# Side-chain replacements in a minibinder against a Leptospira regulatory protein

The target was a predicted sensory transduction regulatory protein from Leptospira, possibly a single domain of it. The site comprised a helical face around its Ile12, His16 and Met19, and a neighbouring stretch running from its Pro104 to Asp108.

Target sequence: MKDILIVEDNAIVAIHLRMFLEINGYKVVGKFAKGLEAISFIESRIPDLILMDIMLDDEINGIDIVRMIRAFTQVPVIFMSALTDQETFDQLEKLSNIKLAKKPFVEDTLLQMIQSVTNS

Starting binder sequence: PIPVRLTRAERAFFRRLMREAVEELRRQGRRPRRRQYYPFYFRRDGINIVYYFYFEVDDDGDVYFYIEAEVEP

Predicted structure:
Amino acid sequence: MKDILIVEDNAIVAIHLRMFLEINGYKVVGKFAKGLEAISFIESRIPDLILMDIMLDDEINGIDIVRMIRAFTQVPVIFMSALTDQETFDQLEKLSNIKLAKKPFVEDTLLQMIQSVTNS
Amino acid sequence: PIPVRLTRAERAFFRRLMREAVEELRRQGRRPRRRQYYPFYFRRDGINIVYYFYFEVDDDGDVYFYIEAEVEP
């Protein structure tokens, strides 16, 4: 059973993702709306995958969080975003071991992406 | 009127989801946003359906929600 961490400040999205992942045999080990809380959790327990919203209602965004954790882990990250402009795309290309899932999700497409990064 | 009817299973799923979301927001000291984008499609009969959620708070602080469903263009 693969351990997944969710970082998402929209409670509806975060809870839906948890319910979806649990039905599909994944374990959600944490749900965080705040970047510093998420980093603290990752420092103590590295999950098998992170679902990371780029836009957080916080002082740091999802790209900042991944930039910081790459100091100690290469855990796969799937970023979630409604829009990707060129500046955001350029920032993402500087990060290792990431994928981008565009909102709105098709459940089967999201599941395939999760499987691709958790089975490697 | 809602152009797409919810099935019994969909109503149960969304009711649970919304109740848990409201409880989580209360634990965080936050309130639900007036309109929330639902970032998943439900596929029925070969079409994608997009959901939007609306929240109302009455004078007693109770939270009510309702769902608007649209066919993806």
């Amino acid at each position: 059973m693969k351990d997944i961490l969710i970082v998402e400040d929209n409670a509806i999205v975060a809870i839906h993702l948890r319910m979806f992942l649990e039905i599909n045999g994944y374990k959600v080990v944490g749900k965080f709306a705040k970047g510093l809380e998420a980093i603290s959790f990752i420092e103590s327990r590295i999950p098998d995958l992170i679902l990371m919203d780029i836009m957080l209602d916080d002082e740091i965004n999802g790209i900042d969080i991944v930039r910081m954790i790459r100091a100690f882990t290469q855990v796969p990250v799937i970023f979630m975003s409604a829009l990707t402009d060129q500046e955001t795309f350029d920032q993402l290309e500087k990060l290792s071991n990431i994928k981008l899932a565009k909102k709105p999700f098709v459940e089967d497409t999201l599941l395939q992406m999760i499987q691709s990064v958790t089975n490697s | 009127p809602i152009p797409v009817r919810l099935t019994r299973a969909e109503r149960a799923f969304f009711r649970r989801l919304m109740r848990e979301a409201v409880e989580e927001l209360r634990r965080q000291g936050r309130r639900p946003r007036r309109r929330q984008y639902y970032p998943f499609y439900f596929r029925r009969d070969g079409i994608n359906i997009v959901y939007y959620f609306y929240f109302e708070v009455d004078d007693d602080g109770d939270v009510y929600f309702y769902i608007e469903a649209e066919v993806e263009p």

The 73-residue binder met this site mainly through its first helix and first strand. All structures and binding outcomes were computed, not measured. Each design was made from the best so far, called the incumbent, and compared with it. Residues belong to the binder unless assigned to the target.

## Methionine in place of Phe13

Phe13, in the first helix, lay against target His16 and Met19. For the methionine variant, predicted binding deteriorated. No reliable pose emerged, suggesting that a flexible hydrophobic chain could not substitute for the flat ring.

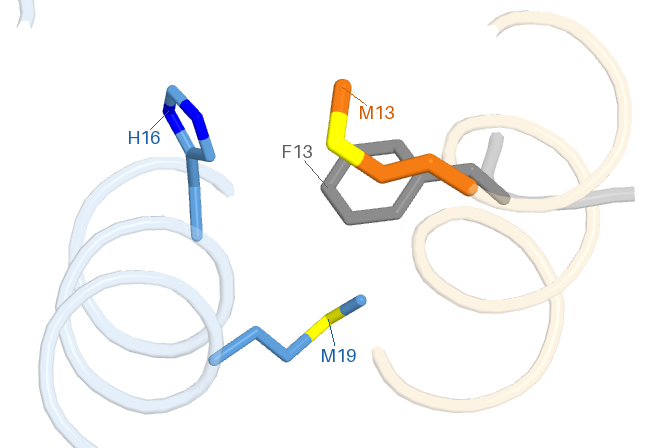
Methionine in place of Phe13 near target His16 and Met19, with the old side chain gray, the new one orange and target residues blue. Here and below, any dashes link polar atoms that lie close in one sampled model; the description keeps to bonds found in a majority of the models.

## Glutamate in place of Arg30

Arg30, in a loop, grazed target Asp9. In this binder, glutamate did not alter predicted binding. It made no lasting contact, so the position was probably too peripheral for its charge to matter.

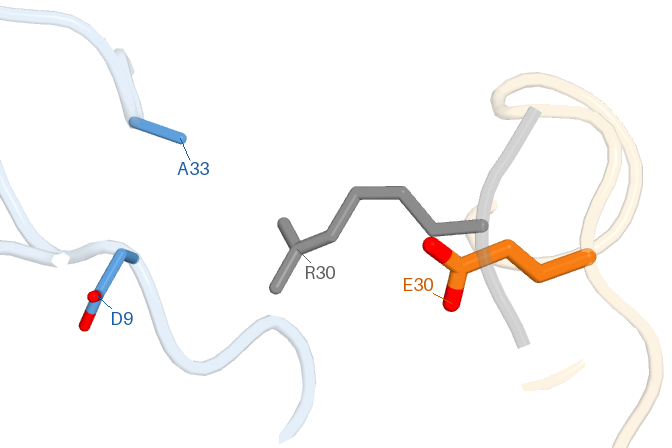
Glutamate in place of Arg30, with target Asp9 and Ala33.

## Asparagine, serine, leucine and valine in place of Arg30, Pro39, Phe55 and Ile67

Arg30 brushed target Asp9, while Pro39, in the first strand, touched target Val13 and bonded backbone to backbone with target Phe105. Phe55, in the second strand, met target Ile12; Ile67, in the third, had no stable contact. As a result of these replacements, predicted affinity was neither gained nor lost. Only Leu55 engaged the target, still at Ile12, a residue that Ala21 no longer reached. The lost contacts seemed dispensable in this combination.

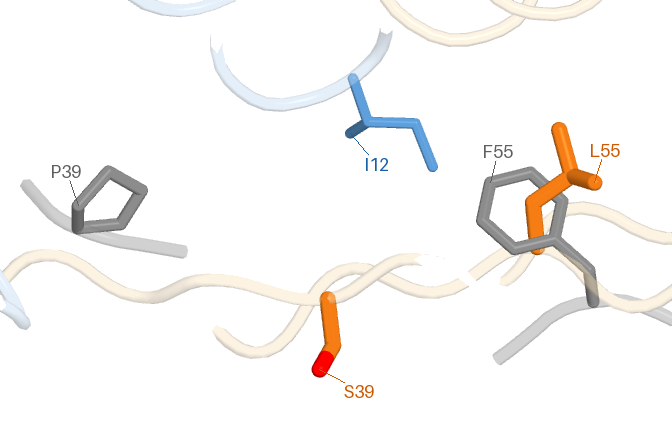
Serine and leucine in place of Pro39 and Phe55 near target Ile12, with the old binder superimposed on the new pose.

## Asparagine in place of Phe13

Phe13 covered target His16 and Met19. With asparagine there, binding would probably be compromised. The binder again could not be placed confidently; a small polar amide was presumably a poor cover for this patch.

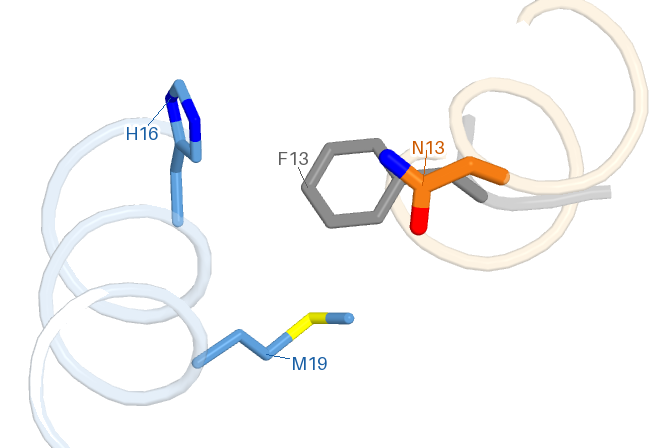
Asparagine in place of Phe13, with target His16 and Met19.

## Leucine in place of Tyr41

Tyr41, in the first strand, rested on target Pro104 and Val106 and formed a backbone hydrogen bond with target Phe105. The leucine variant was predicted to be as good a binder as the incumbent. All these contacts survived, suggesting that no ring was needed. Elsewhere, Glu24 gained a salt bridge to target Lys31, and Phe53 reached target Ile12.

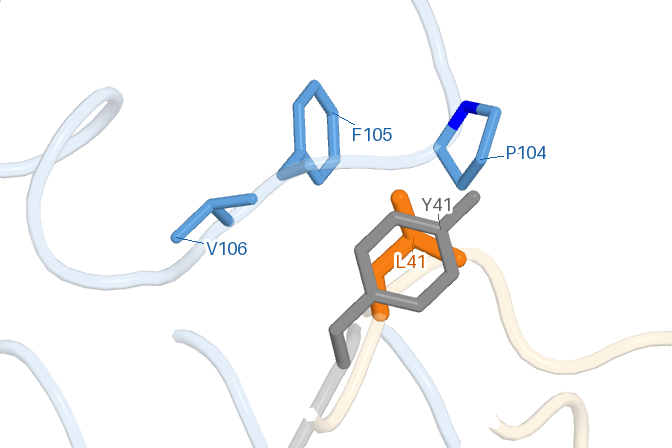
Leucine in place of Tyr41, with target Pro104, Phe105 and Val106.

## Tyrosine in place of Phe13

The ring of Phe13 sat on target His16 and Met19. For the tyrosine variant, binding probably persisted unchanged. Tyrosine kept both contacts and hydrogen-bonded to the histidine, although Leu17 lost target Met19. An aromatic ring appeared to be what mattered.

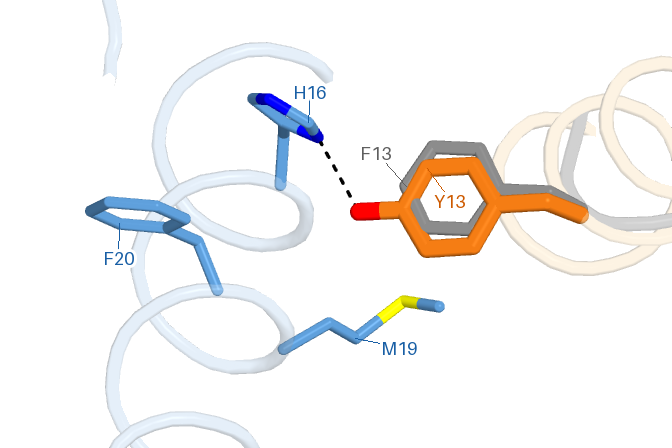
Tyrosine in place of Phe13, with target His16, Met19 and Phe20.

## Tyrosine, phenylalanine, histidine and methionine in place of Phe13, Leu25, Tyr38 and Phe40

In the helix, Phe13 touched target His16 and Met19, and Leu25 target Ala11. In the strand, Tyr38 met target Ile12 and hydrogen-bonded to target His16, while Phe40 contacted target His16, Leu17, Phe105 and Glu107. Together, the replacements did not alter predicted binding.

Tyr13 added hydrogen bonds to target His16 and reached target Ile23. However, Phe25 only skimmed its partner, His38 disengaged, and Met40 kept only target His16. Gains may have offset losses.

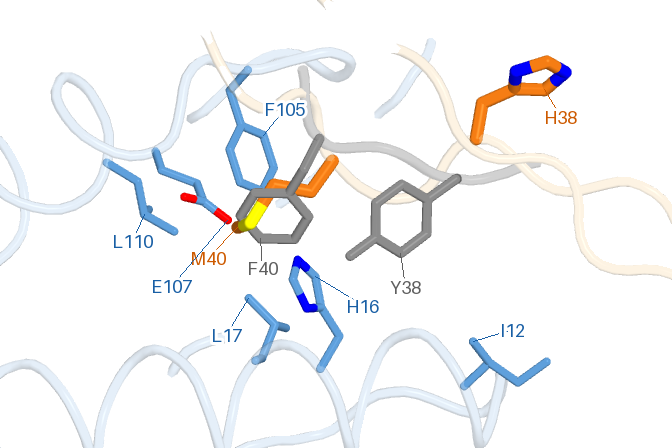
Methionine and histidine in place of Phe40 and Tyr38, with target Ile12, His16, Leu17, Phe105 and Glu107.

## Arginine, alanine, leucine and phenylalanine in place of Glu20, Leu25, Gln36 and Tyr38

Glu20, in the helix, touched target Ile15 and formed a salt bridge with target Arg18; Leu25 touched target Ala11. Gln36 and Tyr38 flanked target Ile12 and hydrogen-bonded to target Asn10 and His16, respectively. As a result of these replacements, predicted affinity was lost, and no dependable pose was obtained. Charge repulsion at target Arg18 and the removal of hydrogen-bonding groups were plausible causes, but neither was isolated.

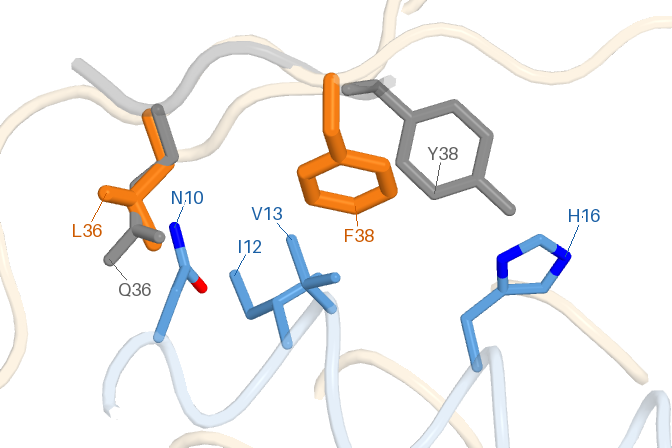
Phenylalanine and leucine in place of Tyr38 and Gln36, with target Asn10, Ile12, Val13 and His16.

## Arginine in place of Phe42

Phe42, in the first strand, had no persistent target contact. With arginine there, binding would probably be improved, and this design became the incumbent. Arg42 lay along target Glu107 and formed a salt bridge with it, while Tyr41 gained a backbone hydrogen bond to the same residue. Phe13 and Tyr38 also reached target Phe20 and Val13, respectively. The charge pair likely helped to secure the strand.

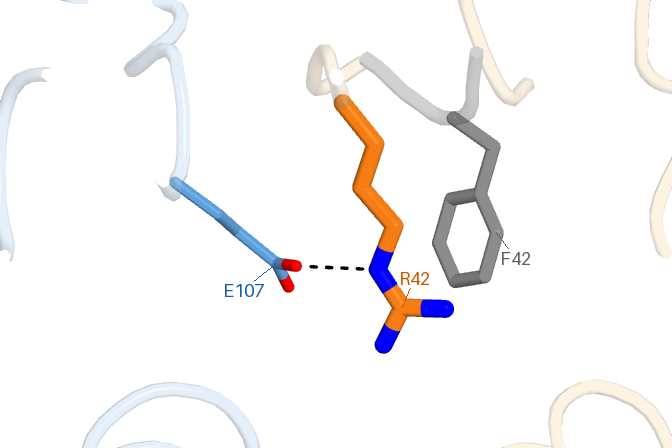
Arginine in place of Phe42, with target Glu107.

## Glutamine, tyrosine, isoleucine and glutamine in place of Glu20, Phe40, Tyr41 and Arg42

Glu20 and Arg42 formed salt bridges with target Arg18 and Glu107. Phe40 touched target His16 and Glu107, and Tyr41 lay along target Pro104 to Glu107. This variant was predicted to be a far worse binder than the incumbent. Tyr40 and Ile41 preserved the earlier contacts, but Gln20 offered only a hydrogen bond and Gln42 scarcely reached its partner. Losing both salt bridges was a likely, though unisolated, cause.

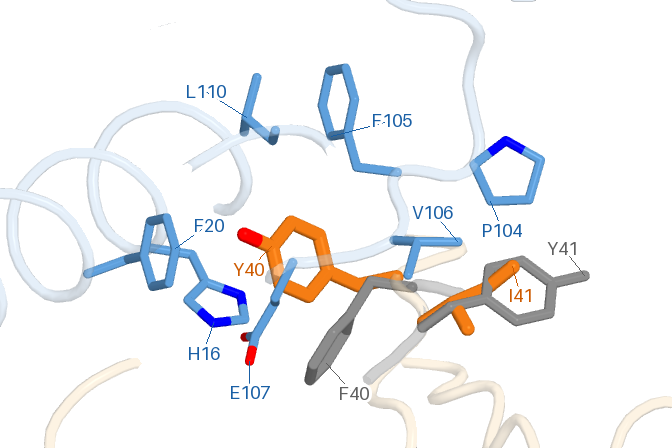
Isoleucine and tyrosine in place of Tyr41 and Phe40, with target His16 and Pro104 to Glu107.

## Arginine in place of Gln28

Gln28, late in the helix, grazed target Ala11. For the arginine variant, binding probably persisted unchanged. Arg28 settled on that alanine and hydrogen-bonded to the backbone of target Asp9, but these contacts at the rim apparently added little.

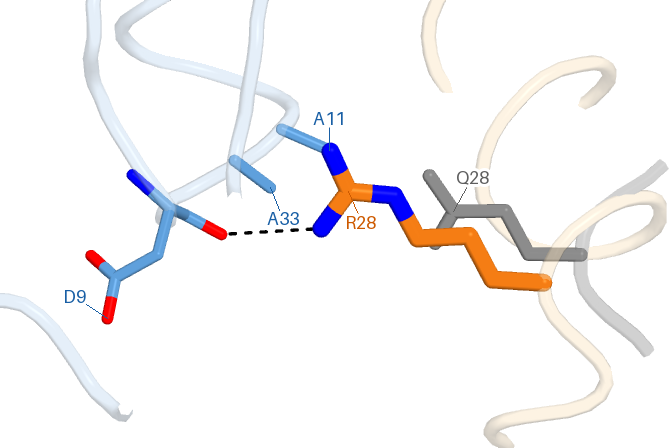
Arginine in place of Gln28, with target Asp9, Ala11 and Ala33.

## Aspartate in place of Arg19

Arg19, in the helix, made no stable target contact. In this binder, aspartate did not alter predicted binding. It also stayed clear of the target, which probably explained the tolerance of charge reversal.

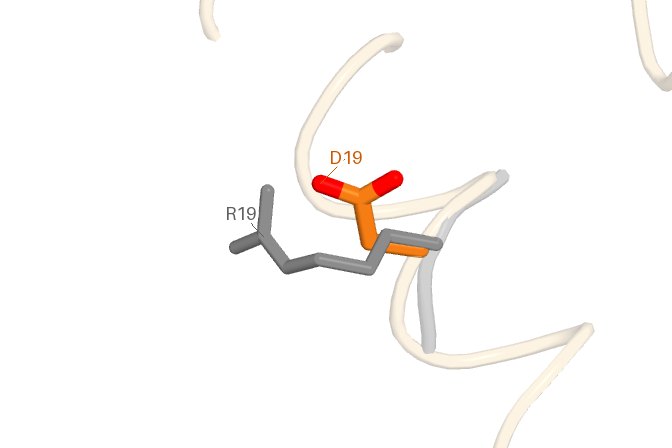
Aspartate in place of Arg19, with no target residue near enough to be drawn.

## Glutamate in place of Pro39

In the incumbent, Pro39 touched target Pro104. As a result of the glutamate replacement, predicted affinity was gained, and the design was carried forward. Glu39 kept that contact, while Phe13 lost target Phe20, so the contacts did not explain the gain. Removing proline may have eased the strand, although serine had brought no evident benefit in an earlier combination.

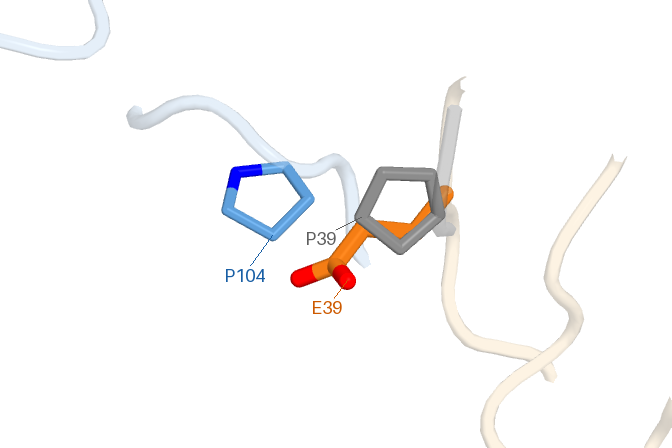
Glutamate in place of Pro39, with target Pro104.

## Glutamate, asparagine and tryptophan in place of Arg43, Phe53 and Phe65

Arg43, in the first strand, hydrogen-bonded through its backbone to target Asp108. Phe53 and Phe65, in the second and third strands, made no lasting target contact. With these replacements, binding would probably be improved, and all were retained. Glu43 kept the backbone bond despite bringing like charges together, Asn53 and Trp65 stayed off the target, and Tyr38 reached target Phe105. The contacts offered no clear explanation, and no single replacement could be credited.

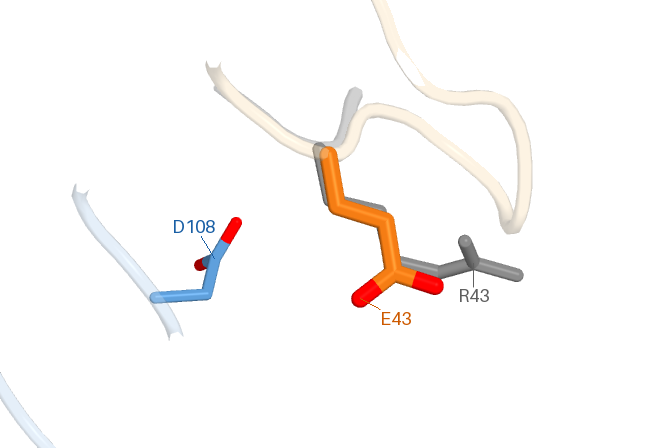
Glutamate in place of Arg43, with target Asp108.

## Tyrosine, glutamate and threonine in place of Phe13, Arg19 and Tyr41

Phe13 now touched target His16, Met19 and Ile23, while Arg19 touched nothing consistently. Tyr41 rested on target Pro104 and Val106, with backbone bonds to target Phe105 and Glu107. This variant was predicted to be a far worse binder than the incumbent.

Tyr13 kept its contacts and added a hydrogen bond, and Glu19 remained free. Thr41 kept the backbone bonds but lost target Pro104. Elsewhere, Arg16 lost a salt bridge to target Glu22, and Gln36 left target Ile12. Since tyrosine at 13 and an acid at 19 had been tolerated singly, polar threonine beside a hydrophobic surface was the leading suspect, though it was not tested alone.

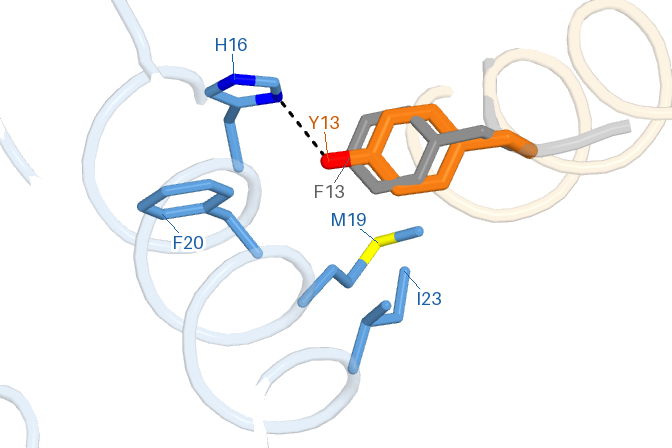
Tyrosine in place of Phe13, with target His16, Met19, Phe20 and Ile23.

## Proline in place of Arg42

Arg42 formed the salt bridge with target Glu107. For the proline variant, predicted binding deteriorated sharply. Pro42 hardly touched that glutamate, and Phe13, Arg16 and Tyr38 lost contacts, although the helix gained some at target Ala11 and Ile12. Proline removed the charge and, lacking a backbone NH, may also have distorted the strand.

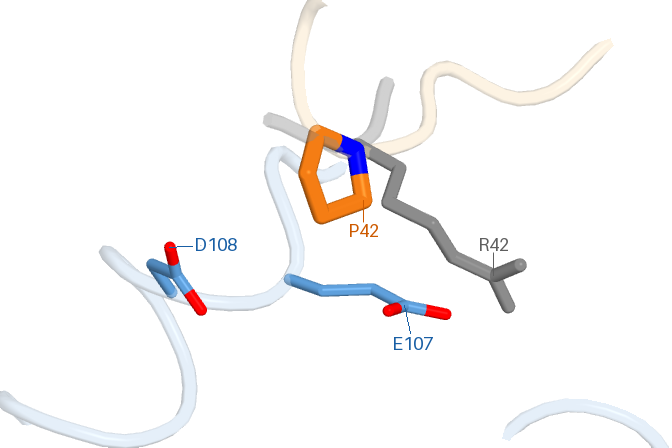
Proline in place of Arg42, with target Glu107 and Asp108.

## Arginine, valine, leucine and asparagine in place of Gln28, Tyr41, Phe55 and Gly61

Gln28 and the third-strand Gly61 had no stable target contacts. Tyr41 lay along target Pro104 to Glu107, and Phe55 touched target Ile12. In this binder, the replacements boosted predicted binding and were kept.

Arg28 brushed target Asp9 and Ala11, Leu55 held target Ile12, and Asn61 remained uninvolved. Val41 retained target Val106 and the backbone bonds. Like threonine, it lost target Pro104, and Arg16 again lost its bridge, so those losses alone were unlikely to explain the earlier decline. Glu24 paired with target Lys31, Gln36 hydrogen-bonded to the backbone of target Ala11, and the backbone of Tyr37 to target Asn10. These additions may have contributed, but no replacement could be singled out.

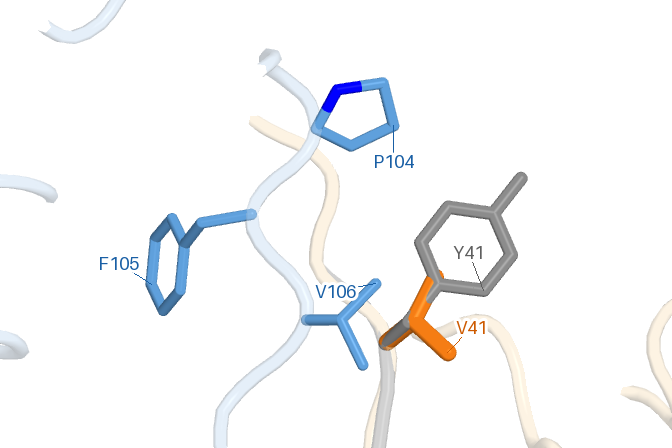
Valine in place of Tyr41, with target Pro104, Phe105 and Val106.

## The final design

The last design was the best overall, with a confidently modelled interface and far better predicted binding than the start. It carried Arg28, Glu39, Val41, Arg42, Glu43, Asn53, Leu55, Asn61 and Trp65.

Final binder sequence: PIPVRLTRAERAFFRRLMREAVEELRRRGRRPRRRQYYEFVRERDGINIVYYNYLEVDDDNDVYWYIEAEVEP

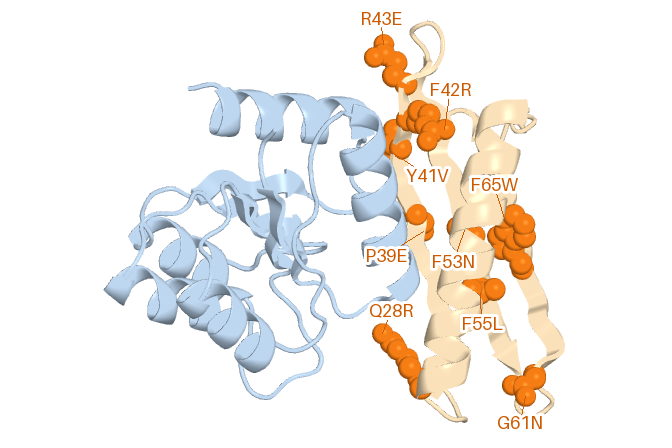
The final complex, with the target pale blue, the binder pale orange and side chains differing from the start as orange spheres.

## What the predictions favored at this site

On the helix, the predictions favored an aromatic ring at binder position 13, over target His16 and Met19. Leu17, Ala21 and Leu55 supplied nonpolar contacts around target Ile12 and Ile15. Glu20 opposite target Arg18 seemed worth keeping, although it was changed only in combinations.

On the strand, they favored arginine at 42 for target Glu107, glutamate over proline at 39, and a hydrophobic residue at 41, not necessarily aromatic, with its backbone paired to target Phe105 and Glu107. Tyr38 and Phe40 contacted target His16 and Phe105 but proved replaceable in one combination. Charge at positions 19 and 30 mattered little.

The predictions argued against methionine or asparagine at 13 and proline at 42 and, less certainly, against threonine at 41 or removing the charges at 20 and 42.